# Redesigning a minibinder against a Devosia FDX-ACB domain protein

The target is an FDX-ACB domain-containing protein from Devosia.

Target sequence: MRDYVDTLSEELIARYKLHLETFMVDLWSSAGMIEFRVGFALRSEHKLHGFTLKVGAEEAITPAERRAVIDAVFLEIEDQLDEAISSNLLELN

Starting minibinder: SRRRLDVPGFPDVEVTFYNLDDPADRAEFREILEEAARNLPDAGIPRPEDLAAGGDRERQIEVVRRALALLQ

Computed backbone of the complex, before any changes:
Amino acid sequence: MRDYVDTLSEELIARYKLHLETFMVDLWSSAGMIEFRVGFALRSEHKLHGFTLKVGAEEAITPAERRAVIDAVFLEIEDQLDEAISSNLLELN
Amino acid sequence: SRRRLDVPGFPDVEVTFYNLDDPADRAEFREILEEAARNLPDAGIPRPEDLAAGGDRERQIEVVRRALALLQ
Repeated sequence: MRDYVDTLSEELIARYKLHLETFMVDLWSSAGMIEFRVGFALRSEHKLHGFTLKVGAEEAITPAERRAVIDAVFLEIEDQLDEAISSNLLELN
Repeated sequence: SRRRLDVPGFPDVEVTFYNLDDPADRAEFREILEEAARNLPDAGIPRPEDLAAGGDRERQIEVVRRALALLQ
């Protein structure tokens, strides 16, 4: 699970490297719960954006289901990055 | 604010967005980051063996510290 998160994080960082000042995803698991703690800052803003995602049923899920959850989490992260970047570009013009 | 994500097979996906201009949200997210910094050496999350010399761990700690500095 963590190896896949690291892979997606590296791909995201490479894709957004011209915009990102910092990016973090902290993965925390407990009985029946997975929590993603996400933070990023854009070079243009020097300002932290933060959110968490909590997912139930960690212990009972298949590897394929676990991958689907991680994919969905990273789609949300990318949506937040795209929104922040778009808002900043509009302000420049 | 909180919302649910529709993920097939996972009905309990919740997202919490923090407004880090709001002092209460800022304090809460700072505590989350401080917990992450305290637990990184002992998190129990699997890591690549070749990074045991503190490479990824040092990077993760540095990333968390950069995030904390932005909250100062």

All structures and binding effects here come from computation, not measurement.

## Helix 1, strand 2 and their neighbours

Step 1: the thing to know about V13A with A36I is that the pair is predicted to strengthen the interaction. In helix 1, A36 touches only the target's D26, while the longer I36 also reaches R37, plausibly filling spare room. Binder loop position 13 keeps its contact with target V55 despite shrinking. Neither change is tested alone, and both carry forward.

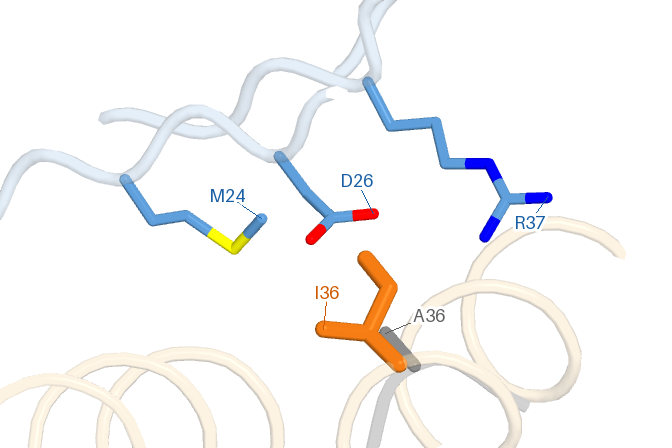
A36I beside target M24, D26 and R37, with the old side chain gray, the new one orange and target residues blue. Here and below, any dashes link polar atoms that lie close in one sampled model; the description keeps to bonds found in a majority of the models.

Step 2: the predicted outcome for V15R, V63M and R66N, against the best design so far, is a loss. On strand 2, R15 gains a salt bridge with target E76 but gives up valine's contact with F51, perhaps a poor trade at a greasy spot. In helix 2, M63 adds target F23, while N66 loses a faint contact with E21. All three are dropped.

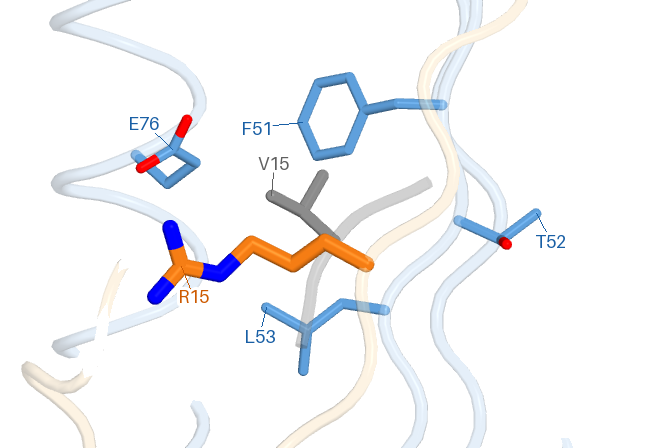
V15R with target F51, T52, L53 and E76.

Step 3: D12E, R59K and L70Q may make the binder less potent than the best design so far, going by the prediction. The binder's L70, in helix 2, rests against target H46 and L48; polar Q70 only grazes them, and the pose shifts. Positions 12 and 59 hardly engage the target, so I suspect the missing leucine. The set is discarded.

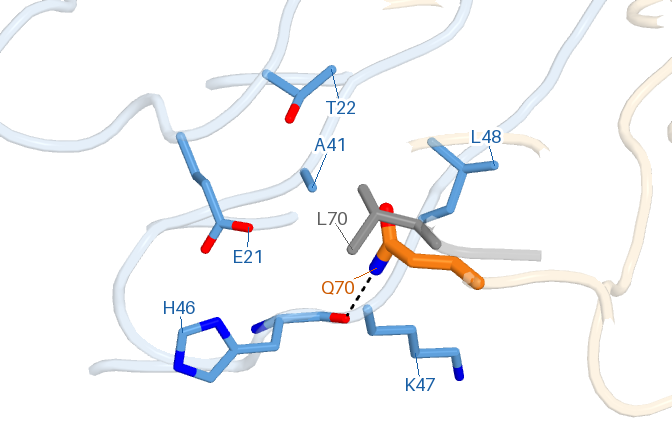
L70Q near target A41, H46, K47 and L48.

Step 4: the binder bearing E14K, Y18L and I36W is predicted to fall far below the best design so far. No reliable pose emerges, so there are no new contacts to inspect. Removing Y18's ring from target G50, F51 and T52 could hurt, as could forcing tryptophan against D26 and R37. Binder E14 had bonded to target K54 through its backbone. Nothing is kept.

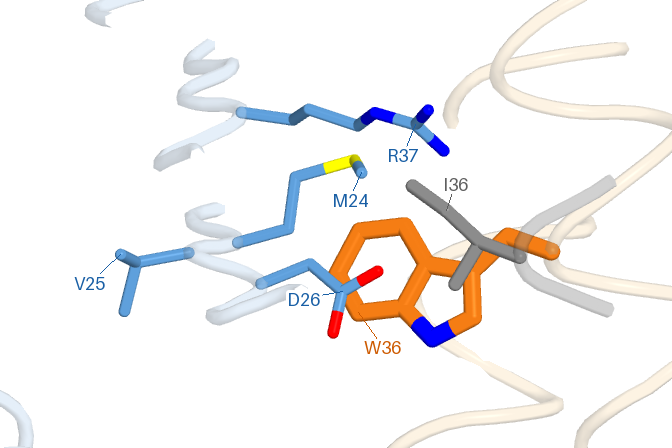
I36W with target M24, V25, D26 and R37.

## Helix 2 and the loops

Step 5: with F17D, E49D and A67M applied, predicted binding is enhanced. In helix 2, A67 reaches only target L48, whereas flexible M67 also spreads across T22, F23, M24 and G39, an attractive explanation. On strand 2, D17 gives up contact with target F51 and hydrogen-bonds to Q80, despite sitting near negatively charged E76. Binder position 49 stays out of contact. All three carry forward.

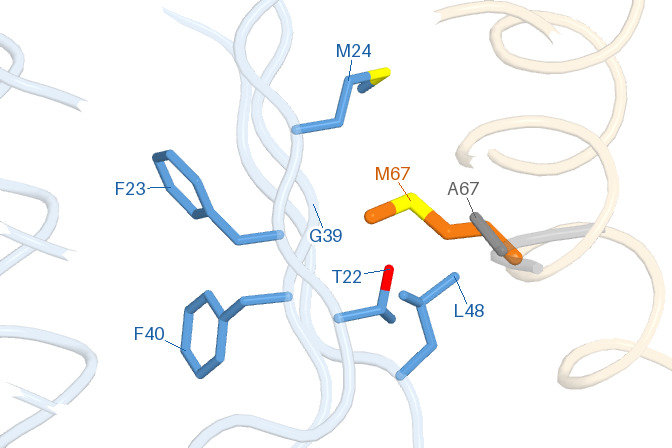
A67M among target T22, F23, M24, G39 and L48.

Step 6: V7I, L20M and E35H are predicted to strengthen the interaction relative to the best design so far. The binder's I7 adds target A68 to its loop contacts with V69 and A72. M20 keeps target L48 but loses H49. In helix 1, H35 replaces a salt bridge to target R37 with a hydrogen bond and lays its ring against W28. All three are kept.

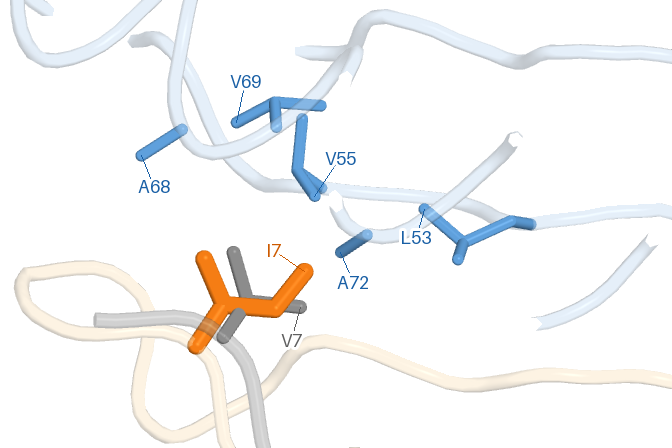
V7I beside target A68, V69 and A72.

Step 7: the computed outcome for G44T, A53L and M67I is a loss against the best design so far. The binder's shorter, branched I67 holds target M24 and L48 but no longer reaches T22, F23 or G39, which suggests methionine's reach matters. In the binder's loop, T44 only brushes the target and L53 makes no lasting contact. These are dropped.

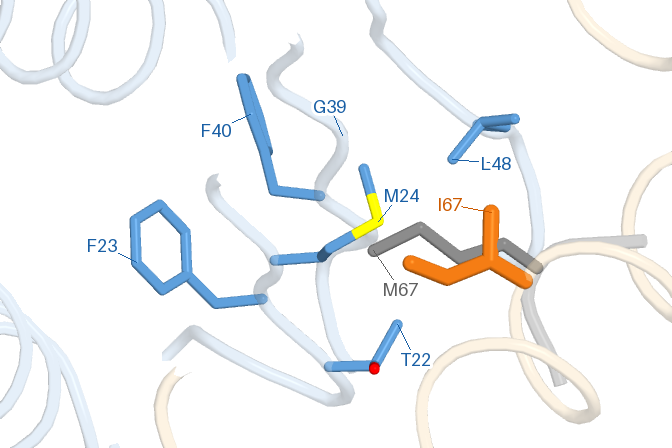
M67I with target T22, F23, M24, G39 and L48.

Step 8: E14Y, L51M and A53W should leave predicted potency about level with the best design so far. Y14 keeps the backbone bond to target K54 and adds packing there. Two previously idle binder loop positions engage: M51 meets target W28, and W53 covers M24, V25 and D26, hydrogen-bonding to the V25 backbone. The contacts don't explain the flat result, and none is adopted.

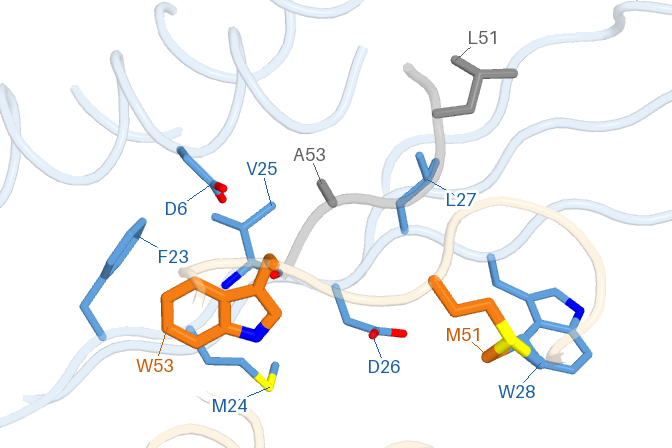
A53W and L51M near target M24, V25, D26 and W28.

Step 9: the binder bearing T16V and P46L is predicted to perform like the best design so far. On strand 2, V16 retains threonine's backbone hydrogen bond to target T52, which needs no side-chain hydroxyl. The binder's L46 merely skims target V25 from a loop. Neither change is kept.

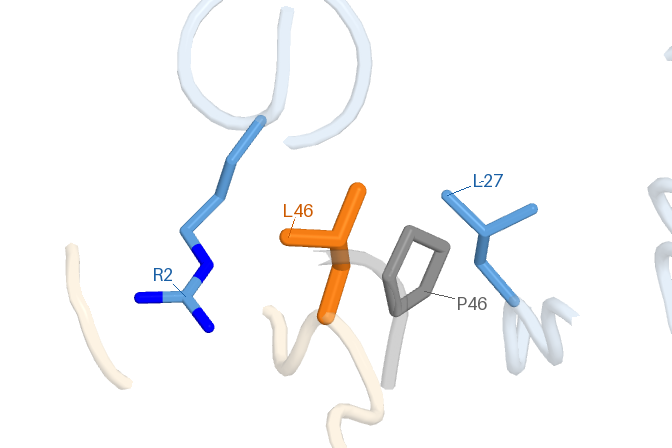
P46L near target R2 and L27, with the old binder laid onto the new pose.

Step 10: with I7V and L51E applied, predicted binding is roughly maintained. The binder's V7 loses target A68 but keeps V69 and A72, and its position 51 remains out of contact. This suggests isoleucine's extra carbon contributed little in step 6. The best design so far keeps I7 and L51.

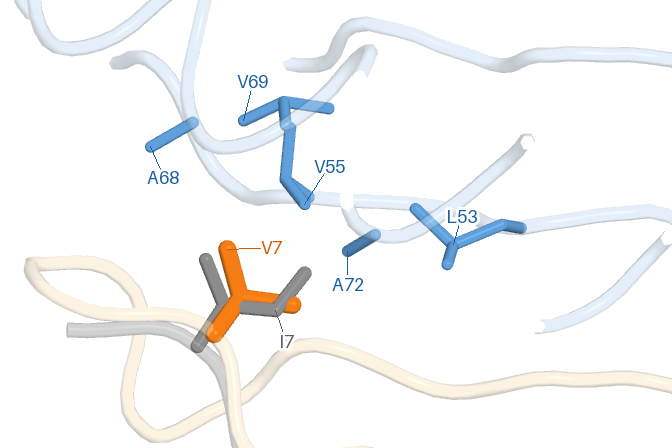
I7V beside target A68, V69 and A72.

## The helices and the target's charged residues

Step 11: A37L, N39R, I45A and Q60R are predicted to strengthen the interaction over the best design so far. In helix 1, R39 keeps asparagine's contact with target W28 and adds a salt bridge to D26. In helix 2, R60 goes from grazing target D26 to pairing with D6. Both arginines approach the target's R2, but the bridges plausibly outweigh that repulsion. Binder positions 37 and 45 make no steady contact. All four carry forward.

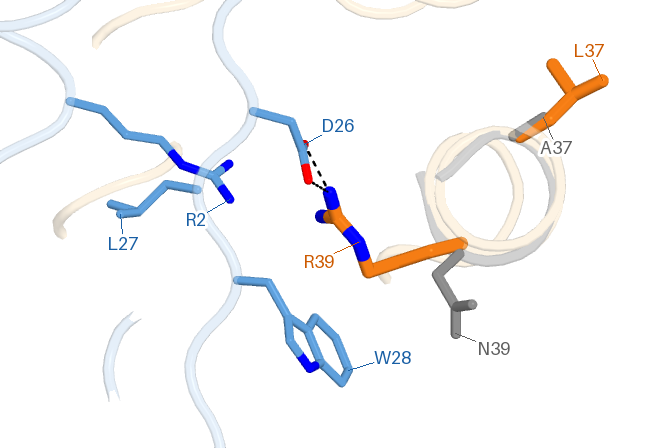
N39R and A37L with target R2, D26, L27 and W28.

Step 12: the predicted outcome for R3K, I32V and R59I, compared with the best design so far, is a loss. On strand 1, K3 keeps the positive charge yet loses arginine's salt bridge to target E76, perhaps for lack of reach. The binder's smaller V32 still touches target R37, and I59 stays clear of the interface. The set is discarded.

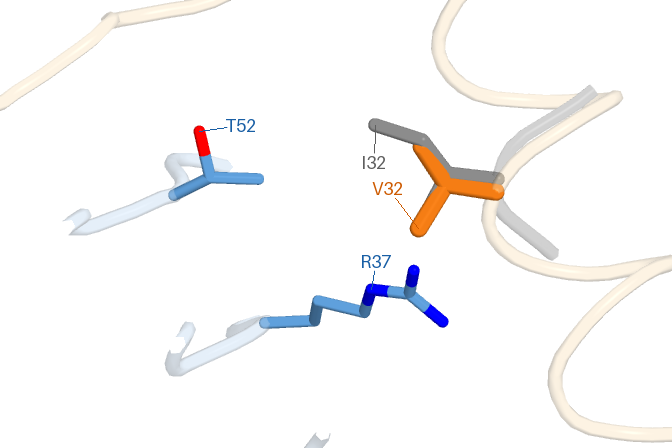
I32V beside target R37 and T52.

Step 13: F29L, L33Y and R60Q are predicted to make the binder far less potent than the best design so far. In helix 1, L29 keeps target L48 but loses G50, where the missing side chain presumably leaves room for a ring. Q60 forfeits the bridge to target D6, and binder D21 loses its bridge to K47. Y33 gains a hydrogen bond to the target's V38 backbone and firmer contact with M24 and L48, apparently not enough. Nothing is kept.

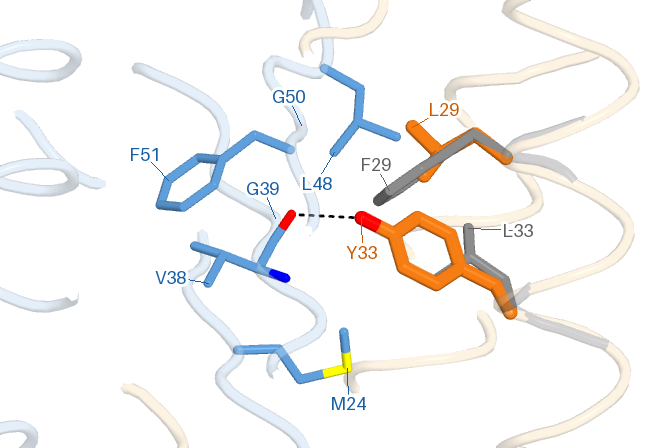
L33Y and F29L among target M24, V38, L48 and G50.

Step 14: the binder bearing R3L, F29R and A53V is predicted to trail the best design so far by a wide margin. Its pose is too uncertain to read. Leucine cannot replace R3's salt bridge to target E76, and R29 would put a charge where phenylalanine covered L48 and G50. Binder position 53 had no steady contact, making it a weaker suspect. All are dropped.

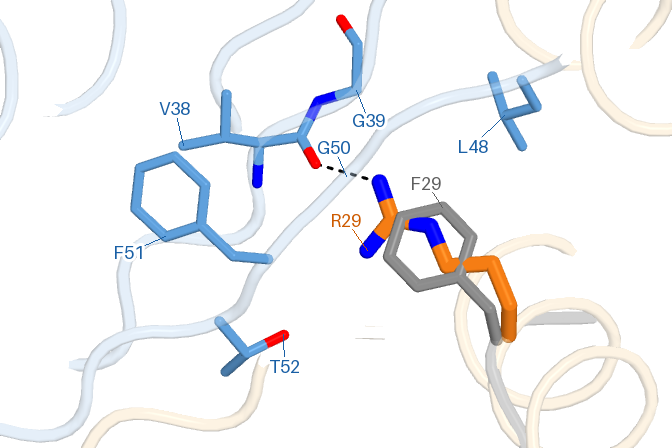
F29R with target G39, L48, G50 and F51.

Step 15: with F10Y, E14D and R39M applied, predicted binding is reduced. The binder's loop residue Y10 keeps target I61, E65 and V69 but loses V55; a hydroxyl may suit this mostly nonpolar patch poorly. M39 still meets target W28 but cannot bridge to D26, while D14 preserves the backbone bond to K54. The best design so far stays unchanged.

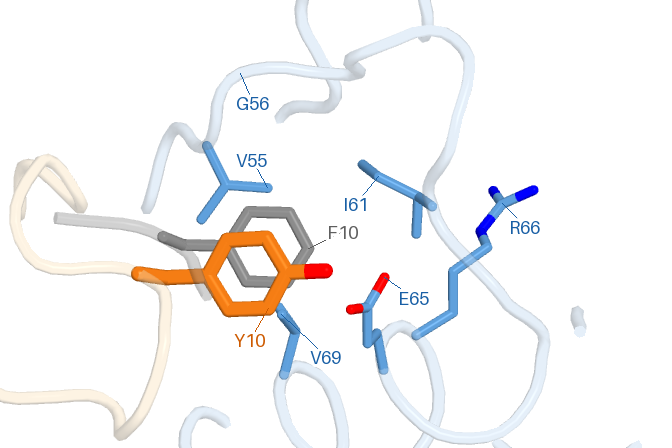
F10Y among target V55, I61, E65 and V69.

## The target's sheet and the loop around L48

Step 16: I36Q with M67L is predicted to weaken the interaction relative to the best design so far. The binder's polar Q36 keeps target M24 and D26 but lets go of R37, and L67 loses F23. Both results fit the earlier hints favoring isoleucine and methionine here, though their effects cannot be separated. Neither is kept.

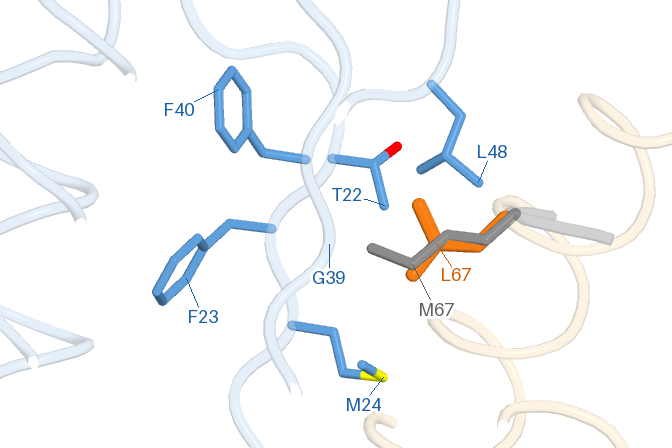
M67L with target T22, F23, M24, G39 and L48.

Step 17: the computed outcome for M20H, L70N and L71F is a large loss against the best design so far. H20 moves from target L48 to K47, N70 loses H46, and F71 stays on L48. Binder Y18 also slips off target F51 and T52, and D21 loses its bridge to K47. Polar replacements around target L48 probably unsettle this whole end, echoing L70Q. The set is dropped.

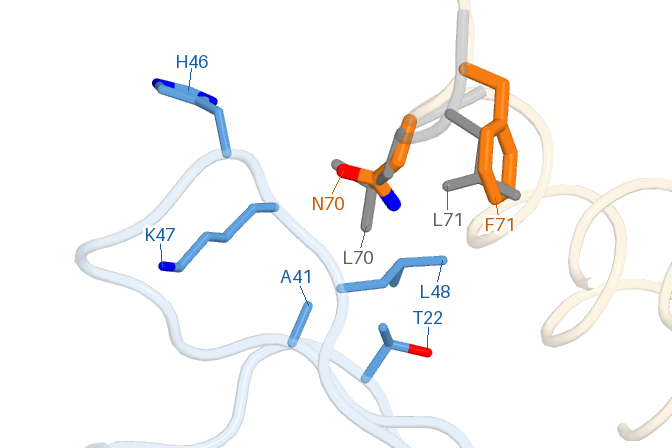
L70N and L71F beside target H46, K47 and L48.

Step 18: P41E and A43L should leave the binder about as potent as the best design so far, by prediction. These binder loop positions make no steady target contact before or after, which likely explains the indifference. Neither is adopted.

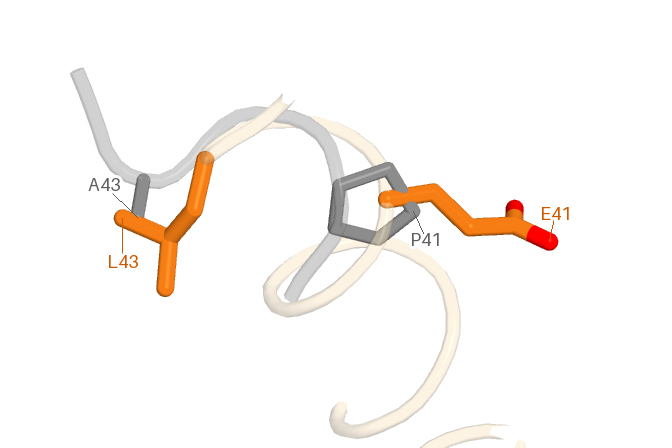
P41E and A43L, with no target residue close enough to draw.

Step 19: the binder bearing L5M, A13T, Y18Q and A52N is predicted to underperform the best design so far. Q18 keeps the backbone bond to target G50 but loses the ring's contacts with F51 and T52, my main suspect, and binder F10 leaves V55. Elsewhere, M5 adds target E76, T13 settles against L53 and V55, and N52 hydrogen-bonds to R2, D26 and the L27 backbone. These additions don't compensate, and none is kept.

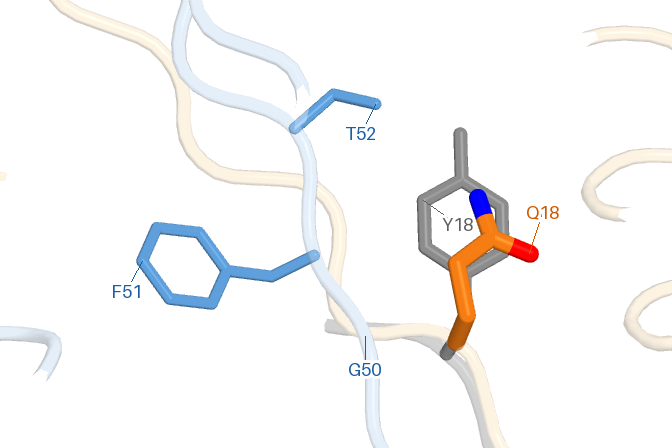
Y18Q against target G50, F51 and T52.

## The whole interface

The overall best is the design from step 11, carrying the changes from steps 1, 5, 6 and 11. It has a confidently modelled interface and is predicted to bind far better than the start.

Final sequence: SRRRLDIPGFPDAEVTDYNMDDPADRAEFREILEHILRRLPDAGAPRPDDLAAGGDRERRIEVVRRMLALLQ

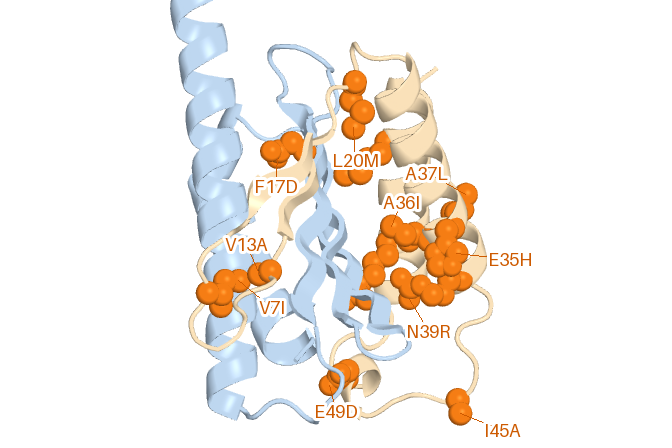
The final complex, target pale blue and binder pale orange, with side chains that differ from the start as orange spheres.

Because changes came in groups, individual preferences are inferences. The predictions favor a binder strand whose positions 14, 16 and 18 pair by backbone with target K54, T52 and G50. Positions 14 and 16 tolerate other side chains, while 18 seems to need its aromatic ring.

Around that strand, they favor nonpolar cover: binder F10 and I7 or V7 near target V69, V15 on F51 and L53, I36 over M24, D26 and R37, and a long M67 reaching F23. Target L48 is best surrounded by binder M20, F29, L70 and L71. At the edges, they favor arginines at 3, 39 and 60, facing target E76, D26 and D6, with H35 beside W28.

They argue against polar replacements around target L48, removing the rings at binder positions 18 and 29, shortening 67 and surrendering those salt bridges. Extra contacts from the binder's loop between the helices bring no evident predicted benefit.